# Swapping side chains on a minibinder against an LtfC-like β-sandwich protein

The target is a bacterial LtfC/p132/Gp6 β-sandwich domain-containing protein. The site lies mostly on its β-strands, with adjoining loops and a little helix, and it mixes aromatic, polar and acidic side chains.

Target sequence: MSGYSPIKETLVLTRGADYVHRFQKAVADPDFPEGTTAEIVITRGTSMTAPVLATWPAYDVNPDALEFWVQTTETDAIPDRVNWRLLVHYPAQSPDSEVQDFCWMRGTVKREQ

The starting design is a helical minibinder of 88 residues that meets this surface mainly with its first two helices.

Starting sequence: QRRPASEAEIRQAERIVRVAYAQFRRWLRELPPELHVRILRNYVNYIMRKMREVGRPMSREEALERARRLAREAGAEEAFRRLERALQ

The two are predicted to dock like this:
Amino acid sequence: MSGYSPIKETLVLTRGADYVHRFQKAVADPDFPEGTTAEIVITRGTSMTAPVLATWPAYDVNPDALEFWVQTTETDAIPDRVNWRLLVHYPAQSPDSEVQDFCWMRGTVKREQ
Amino acid sequence: QRRPASEAEIRQAERIVRVAYAQFRRWLRELPPELHVRILRNYVNYIMRKMREVGRPMSREEALERARRLAREAGAEEAFRRLERALQ
Repeated sequence: MSGYSPIKETLVLTRGADYVHRFQKAVADPDFPEGTTAEIVITRGTSMTAPVLATWPAYDVNPDALEFWVQTTETDAIPDRVNWRLLVHYPAQSPDSEVQDFCWMRGTVKREQ
Repeated sequence: QRRPASEAEIRQAERIVRVAYAQFRRWLRELPPELHVRILRNYVNYIMRKMREVGRPMSREEALERARRLAREAGAEEAFRRLERALQ
């Protein structure tokens, strides 16, 4: 994997609302290969050992987009100002290959409520 | 040199896989049938990835059996049959 700096963004949550979002790739970027999975990981802190508060899988992974729908029962539990990352897990290219993780986006959670 | 996953890490992956069942079941019940094949495919891929990450890979056969059960409970068995055919 070549060096990549994740896009810094705020993940906005509102009390009582589901989190619904589509993360769209730029048209020029290569398609996500078959077998790709993705998830949002919420952590208390930015270190590699930071406690994980939640893991939200994408319900759908298309060649050009990742789609999320997280219910309020999960999103209401997330405190303000914790950290999040959008991780893309590429499939292994052979049984002996290392799997690849790509951190596409990262930032802090902001509660509007 | 790769480090084997601890027992705690394995247990956490197993918890994530159990939680994923409920998450994906809800999506099958709440989202339109047009999405069900992809939701089931993503479920299979996701649980296999989580167990692979901790050195306890789940076979495709096991993951498909879990997806079949999930589809049955959520009323999405036709979507599961379509997924099975697509994986041939």

Every structure and outcome here is a computed prediction, and none comes from measurement. Each candidate is made from the best design so far, called the parent, and is compared with it.

## p.Glu30His

What happens when histidine replaces Glu30 in the binder's first helix? Predicted binding is essentially unchanged. Both side chains rest against target Trp69, but histidine drops the hydrogen bond to target Gln71, and binder Arg38 and Asn42 lose some contacts too. The bond from position 30 appears dispensable. The parent stays.

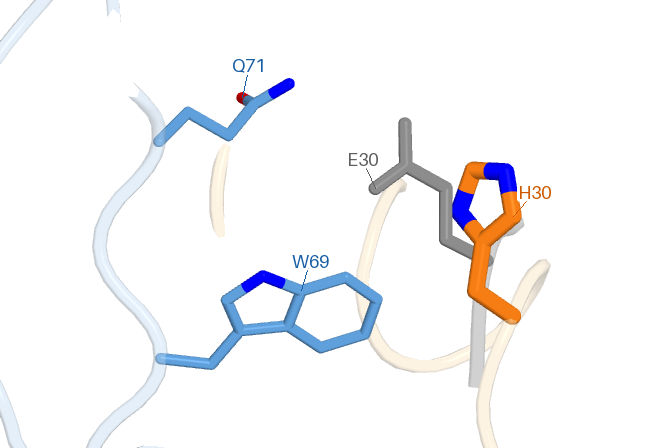
The p.Glu30His swap beside target Trp69 and Gln71, with the old side chain gray, the new one orange and target residues blue. In every panel, a dashed line is a polar contact in that particular model; the description keeps to bonds found in a majority of the models.

## p.Pro4Arg, p.Gln23Ile, p.Arg49Tyr and p.Glu78Arg

How do these swaps, scattered along the binder, fare together? Predicted affinity falls sharply. In the second helix, Arg49 lies against target His89 and Val99, bonds to the backbone of Tyr90 and forms a salt bridge with Asp101. Tyrosine engages only His89 of these. In the first helix, Ile23 still meets target Pro57 but cannot hydrogen-bond to Glu74. Binder positions 4 and 78 make no lasting target contact, so the lost polar interactions are the likelier cause, though no swap is isolated.

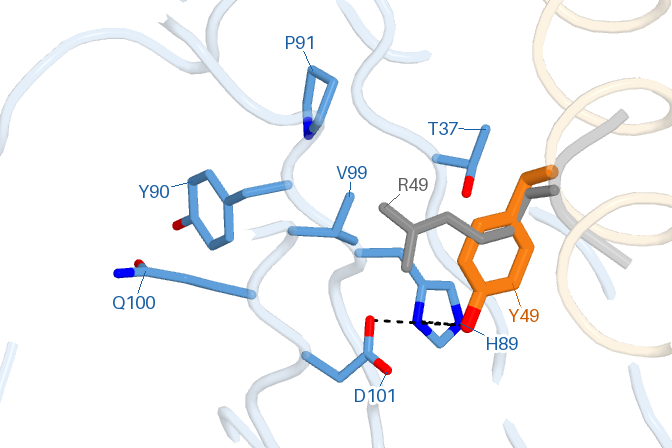
The p.Arg49Tyr swap near target His89, Tyr90, Val99 and Asp101.

## p.Arg2Lys

What about lysine for Arg2, in the binder's opening loop? This candidate is a better predicted binder and becomes the parent. Both residues are positive and only graze target Glu98, so the contacts do not explain the gain.

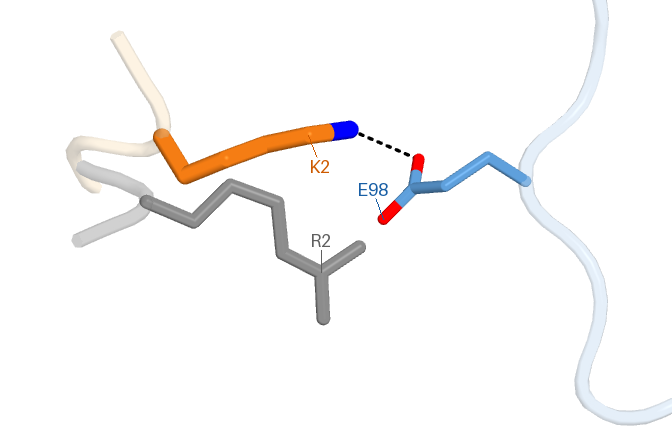
The p.Arg2Lys swap with target Glu98.

## p.Arg26Leu, p.Arg38Lys, p.Tyr46Leu and p.Lys50Phe

What follows from changing the first two helices at once? The candidate comes out far behind in the prediction, with no reliable placement on the target. In the parent, Arg26 hydrogen-bonds to target Gln71, Arg38 pairs with target Asp60, and Tyr46 and Lys50 both engage target Glu39. Leucine and phenylalanine side chains cannot make such bonds, which may explain the loss, but the blame cannot be divided.

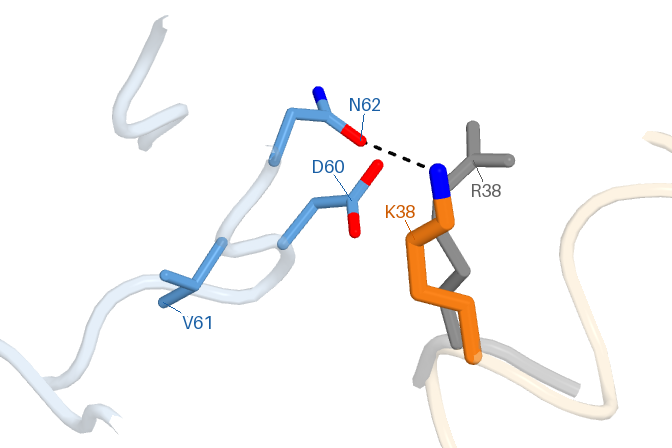
The p.Arg38Lys swap with target Asp60, Val61 and Asn62.

## p.Leu31Ala

How does alanine do in place of Leu31, in the loop between those helices? Predicted binding is reduced. Leucine nestles against target Tyr59 and Trp69, whereas alanine hardly reaches Trp69. A single methyl group probably covers too little of these aromatic rings.

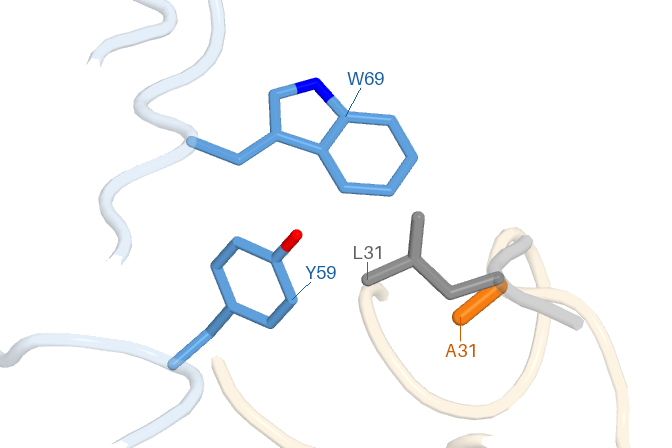
The p.Leu31Ala swap beside target Tyr59 and Trp69.

## p.Arg26Ser, p.Leu35Lys, p.Arg38His and p.Lys50Trp

Suppose three positive side chains go and another appears at position 35: where does that leave the binder? It scores far below the parent. Lys35 gains a salt bridge to target Glu67, and Ser26 keeps a hydrogen bond to target Gln71, though without the packing. However, His38 and Trp50 give up the salt bridges to target Asp60 and Glu39. Binder Tyr46 also lets go of target Glu39, which pairs with binder Arg49 instead. The new charge pairs seem not to repay the losses.

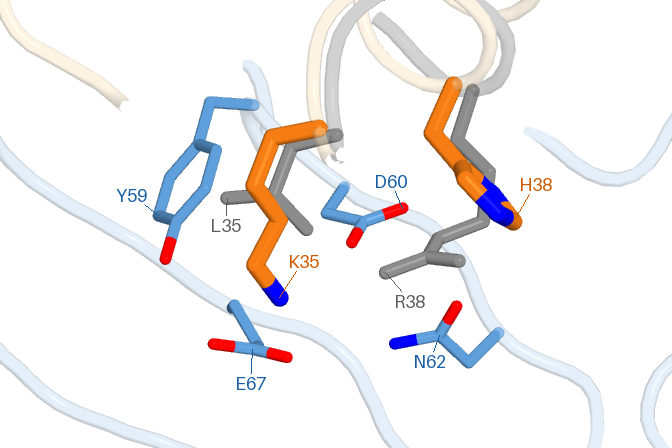
The p.Arg38His and p.Leu35Lys swaps with target Tyr59, Asp60, Asn62 and Glu67.

## p.Lys2Thr, p.Phe24Leu, p.Arg26Glu and p.Arg38Gly

Does this less positive binder gain or lose? Predicted affinity falls steeply, and the modelled arrangement becomes uncertain. Glycine has no side chain to pair with target Asp60, Glu26 reverses a charge beside target Gln71, and Leu24 replaces the ring that lies on target Pro57. Glycine may also loosen the second helix. Any of these could contribute.

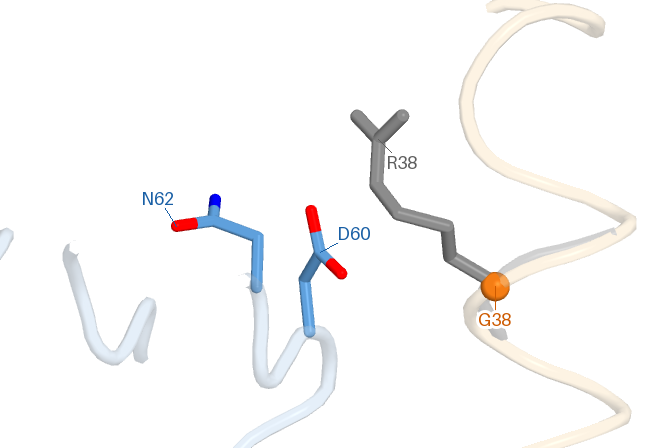
The p.Arg38Gly swap, laid onto the parent's pose, with target Asp60 and Asn62.

## p.Leu31Ala, p.Tyr46Ile, p.Arg49Glu and p.Glu53Asp

What if the loop alanine comes with three swaps in the second helix? The result is a far poorer predicted binder, with no trustworthy pose. Ala31 is already unfavorable alone. Beyond that, Glu49 would face target Asp101 with a like charge, and Ile46 lacks the ring and hydroxyl that tyrosine offers to target Thr37, Glu39 and Pro57.

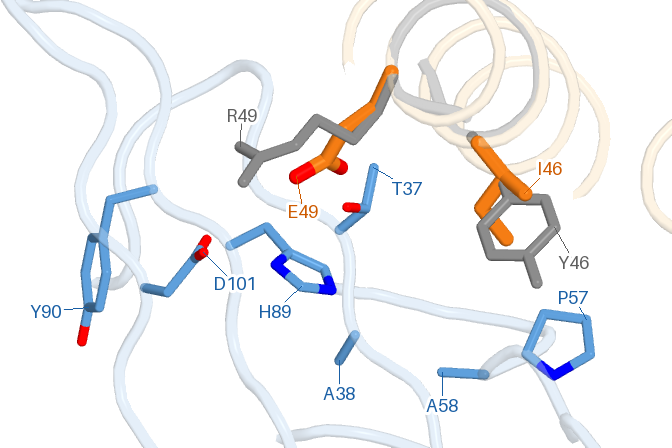
The p.Arg49Glu and p.Tyr46Ile swaps, laid onto the parent's pose, near target Thr37, Pro57, His89 and Asp101.

## p.Lys50Tyr

What does tyrosine do in place of binder Lys50, with nothing else altered? Predicted binding is greatly reduced, and the binder no longer settles convincingly on the target. This single swap in the second helix removes the salt bridge to target Glu39. That pair may anchor the helix, or a bulky ring may fit badly here. Both readings agree with the candidates carrying Phe50 and Trp50.

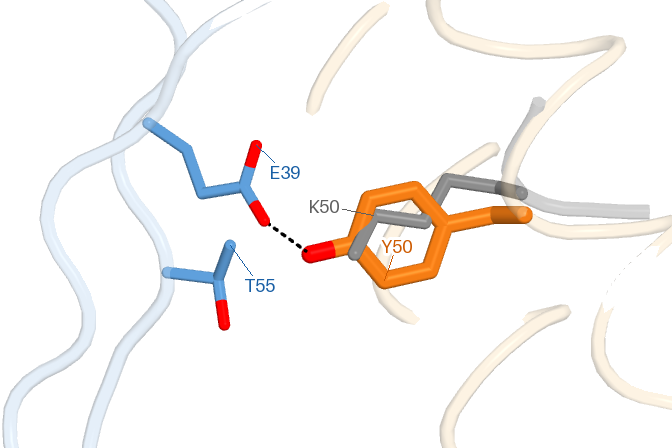
The p.Lys50Tyr swap with target Glu39 and Thr55.

## p.Trp27Leu, p.Leu31Phe, p.Asn45Arg and p.Arg52Ile

How does the binder fare with a ring removed at 27, another added at 31, and two second-helix swaps? It scores far below the parent, and its placement is unclear. The parent's Trp27 spreads across target Pro57, Ala58, Tyr59 and Trp69 and hydrogen-bonds to the Trp69 backbone. Leucine offers less surface and no such bond. That is a plausible cause, but Leu31 changes too, as do Asn45 and Arg52, which touch target Gly35 and Val99 respectively.

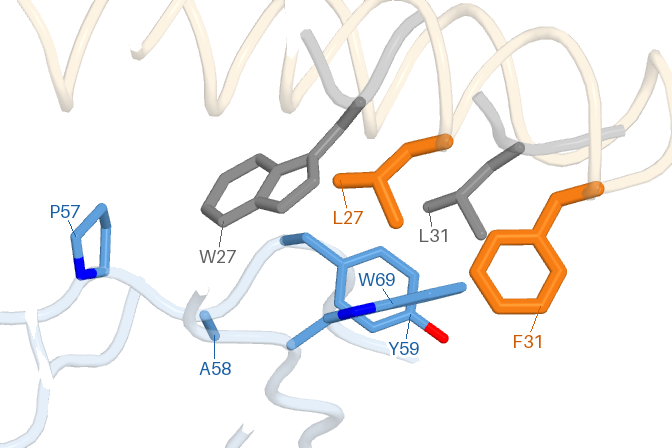
The p.Trp27Leu and p.Leu31Phe swaps with target Pro57, Ala58, Tyr59 and Trp69.

## p.Arg26Gln

How does neutral, polar glutamine compare with Arg26 in the first helix? It comes out behind in the prediction. Gln26 still leans on target Gln71 but loses the hydrogen bond, while binder Asn42 shifts its bond from the backbone of target Tyr59 to that of Ala58. Arginine's reach and charge may suit a spot near the acidic target Glu74.

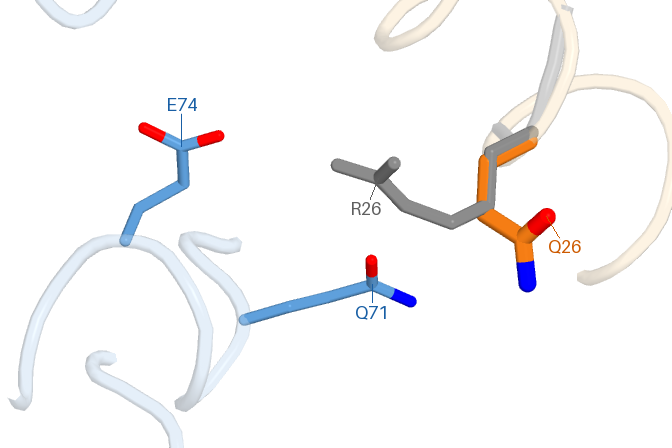
The p.Arg26Gln swap with target Gln71 and Glu74.

## p.Arg26Leu

And leucine at the same position? Predicted affinity falls a long way. Contact with target Gln71 again survives without the hydrogen bond, and binder Gln23 also loses its bond to target Glu74. The order of arginine, glutamine, leucine suggests that this patch prefers a polar partner, ideally a positive one.

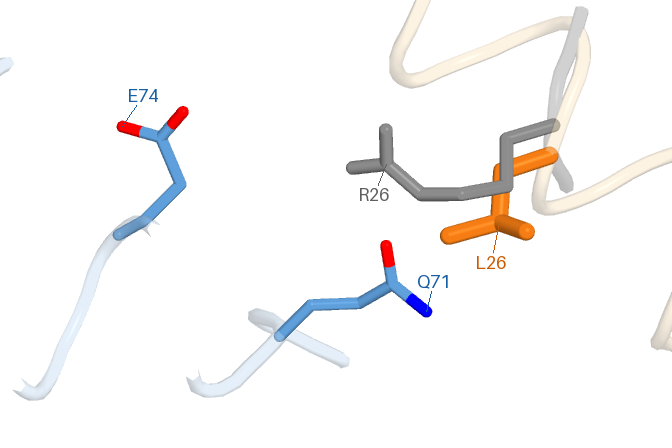
The p.Arg26Leu swap with target Gln71 and Glu74.

## p.Arg26Glu, p.Glu30Leu, p.Arg41Ala and p.Arg49Lys

What comes of replacing these four charged residues? Predicted binding is much reduced, and no dependable pose emerges. In the parent, Arg26 and Glu30 hydrogen-bond to target Gln71, and Arg41 pairs with target Glu34. Lys49 keeps its charge but may not span target His89, Val99 and Asp101 as arginine does. The individual effects cannot be separated.

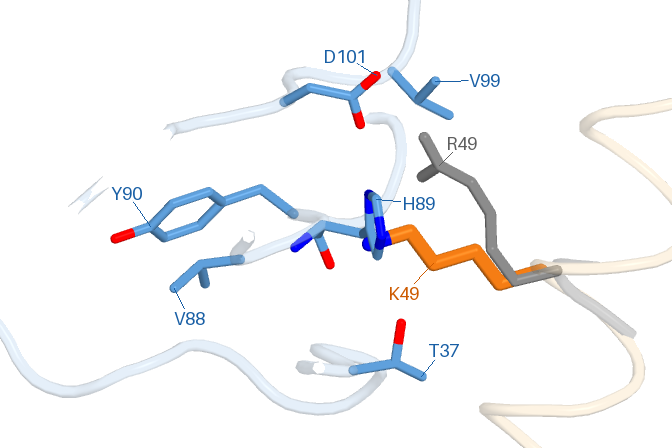
The p.Arg49Lys swap, laid onto the parent's pose, near target His89, Tyr90, Val99 and Asp101.

## p.Ala13Val, p.Val19Arg, p.Gln23Ser and p.Ile39Leu

Where do three swaps in the first helix and one in the second lead? Predicted affinity rises, and all four pass into the new parent. Arg19 forms a salt bridge with target Glu74 from a position that had no stable contact, while Ser23 gives up glutamine's hydrogen bond to that glutamate. Leu39 sits against target Tyr59, which isoleucine only brushes, and Val13 has no lasting target contact. Binder Trp27 and Arg38 lose some packing. The new contacts plausibly outweigh this, though no single swap can take the credit.

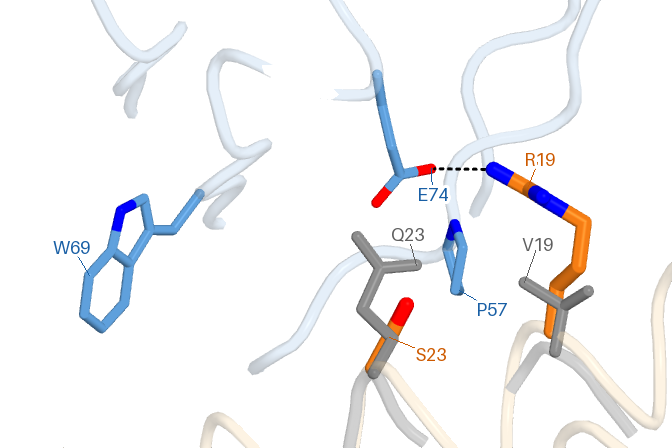
The p.Gln23Ser and p.Val19Arg swaps with target Pro57, Trp69 and Glu74.

## p.Lys2Arg, p.Arg19Val, p.Ser23Gln and p.Leu39Ile

What if everything but Val13 returns to the starting sequence? The candidate scores far below the parent. The salt bridge from binder position 19 to target Glu74 disappears, and position 39 draws back from target Tyr59. Binder Arg2 pairs with target Glu98, binder Gln23 meets target Pro57, and binder Trp27 and Arg38 recover their packing, yet these do not compensate. Val13 alone is evidently not enough to keep the advantage.

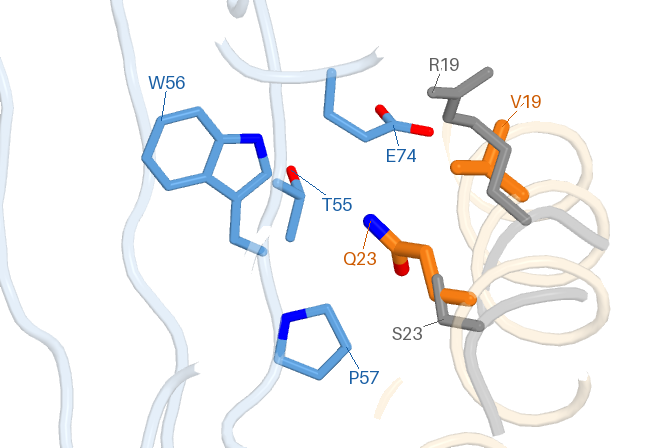
The p.Ser23Gln and p.Arg19Val swaps with target Thr55, Trp56, Pro57 and Glu74.

## p.Gln12Met, p.Leu39Tyr, p.Asn42His and p.Arg49Met

Do two methionines and two rings help or hurt? They make a much poorer predicted binder, whose position on the target is uncertain. Met49 cannot form the salt bridge to target Asp101. Tyr39 and His42 may crowd target Tyr59, where the parent's Leu39 packs and its Asn42 bonds to the backbone. Binder Gln12 only skims target Val52, so its swap seems a less likely cause.

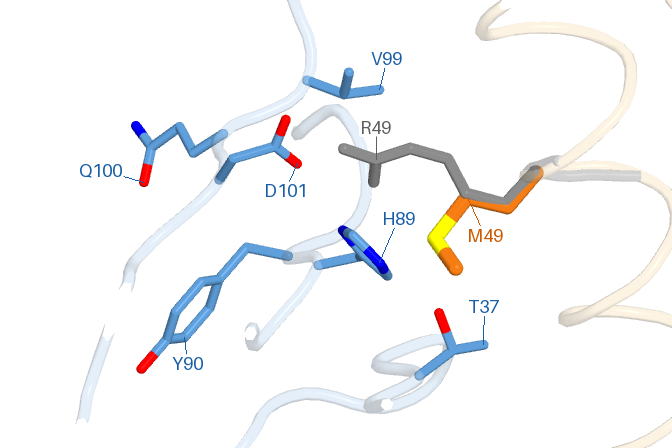
The p.Arg49Met swap, laid onto the parent's pose, near target His89, Tyr90, Val99 and Asp101.

## p.Pro4Arg

What does arginine for Pro4, in the binder's opening loop, do alone? Predicted binding stays about level, and the parent is kept. Neither residue holds a contact with the target, although binder Trp27 regains its contact with target Pro57. This suggests that the earlier candidate carrying Arg4 suffers from its other swaps, though its parent differs.

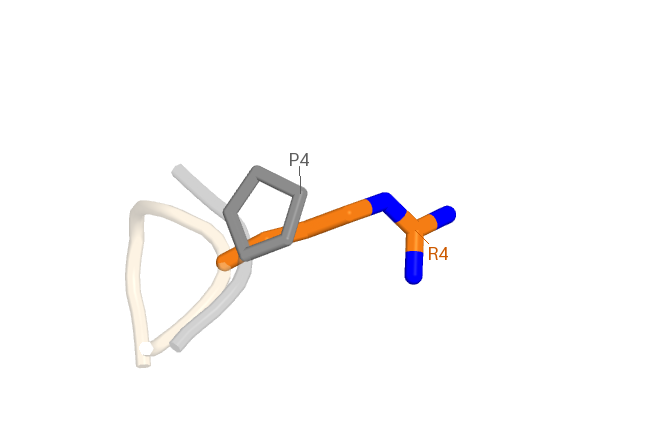
The p.Pro4Arg swap, with no target residue close enough to draw.

## The resulting design

The best design carries p.Arg2Lys together with p.Ala13Val, p.Val19Arg, p.Gln23Ser and p.Ile39Leu. It is a far better predicted binder than the start, and its interface is modelled with confidence.

Final sequence: QKRPASEAEIRQVERIVRRAYASFRRWLRELPPELHVRLLRNYVNYIMRKMREVGRPMSREEALERARRLAREAGAEEAFRRLERALQ

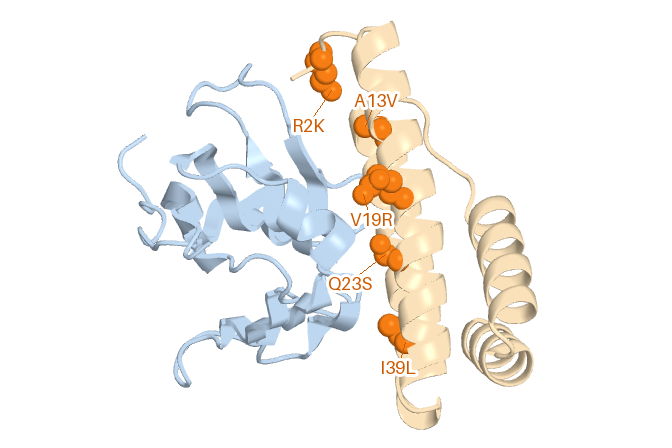
The whole final complex, with the target pale blue, the binder pale orange and side chains that differ from the start as orange spheres.

## What does this target want from a binder?

The predictions favor long, positive side chains facing the target's acids. Binder Arg19 and Arg26 pair with target Glu74, Arg38 with target Asp60, Arg49 with target Asp101, and Lys50 with target Glu39. Single swaps support Arg26 and Lys50, while the case for the others rests on contacts and combined swaps.

They also favor hydrophobic cover over target Tyr59 and Trp69, supplied by binder Trp27, Leu31 and Leu39, of which only Leu31 is tested alone. The rings of binder Phe24 and Tyr46 cover target Pro57. Hydrogen bonds run from binder Trp27 and Asn42 to the target backbone, and from binder Tyr46 to target Glu39.

Binder position 4 tolerates arginine and position 30 histidine, and lysine is preferred at position 2 for no visible reason. The predictions argue against shrinking Leu31, making position 26 neutral or acidic, putting an aromatic ring at position 50, or removing several charge pairs at once.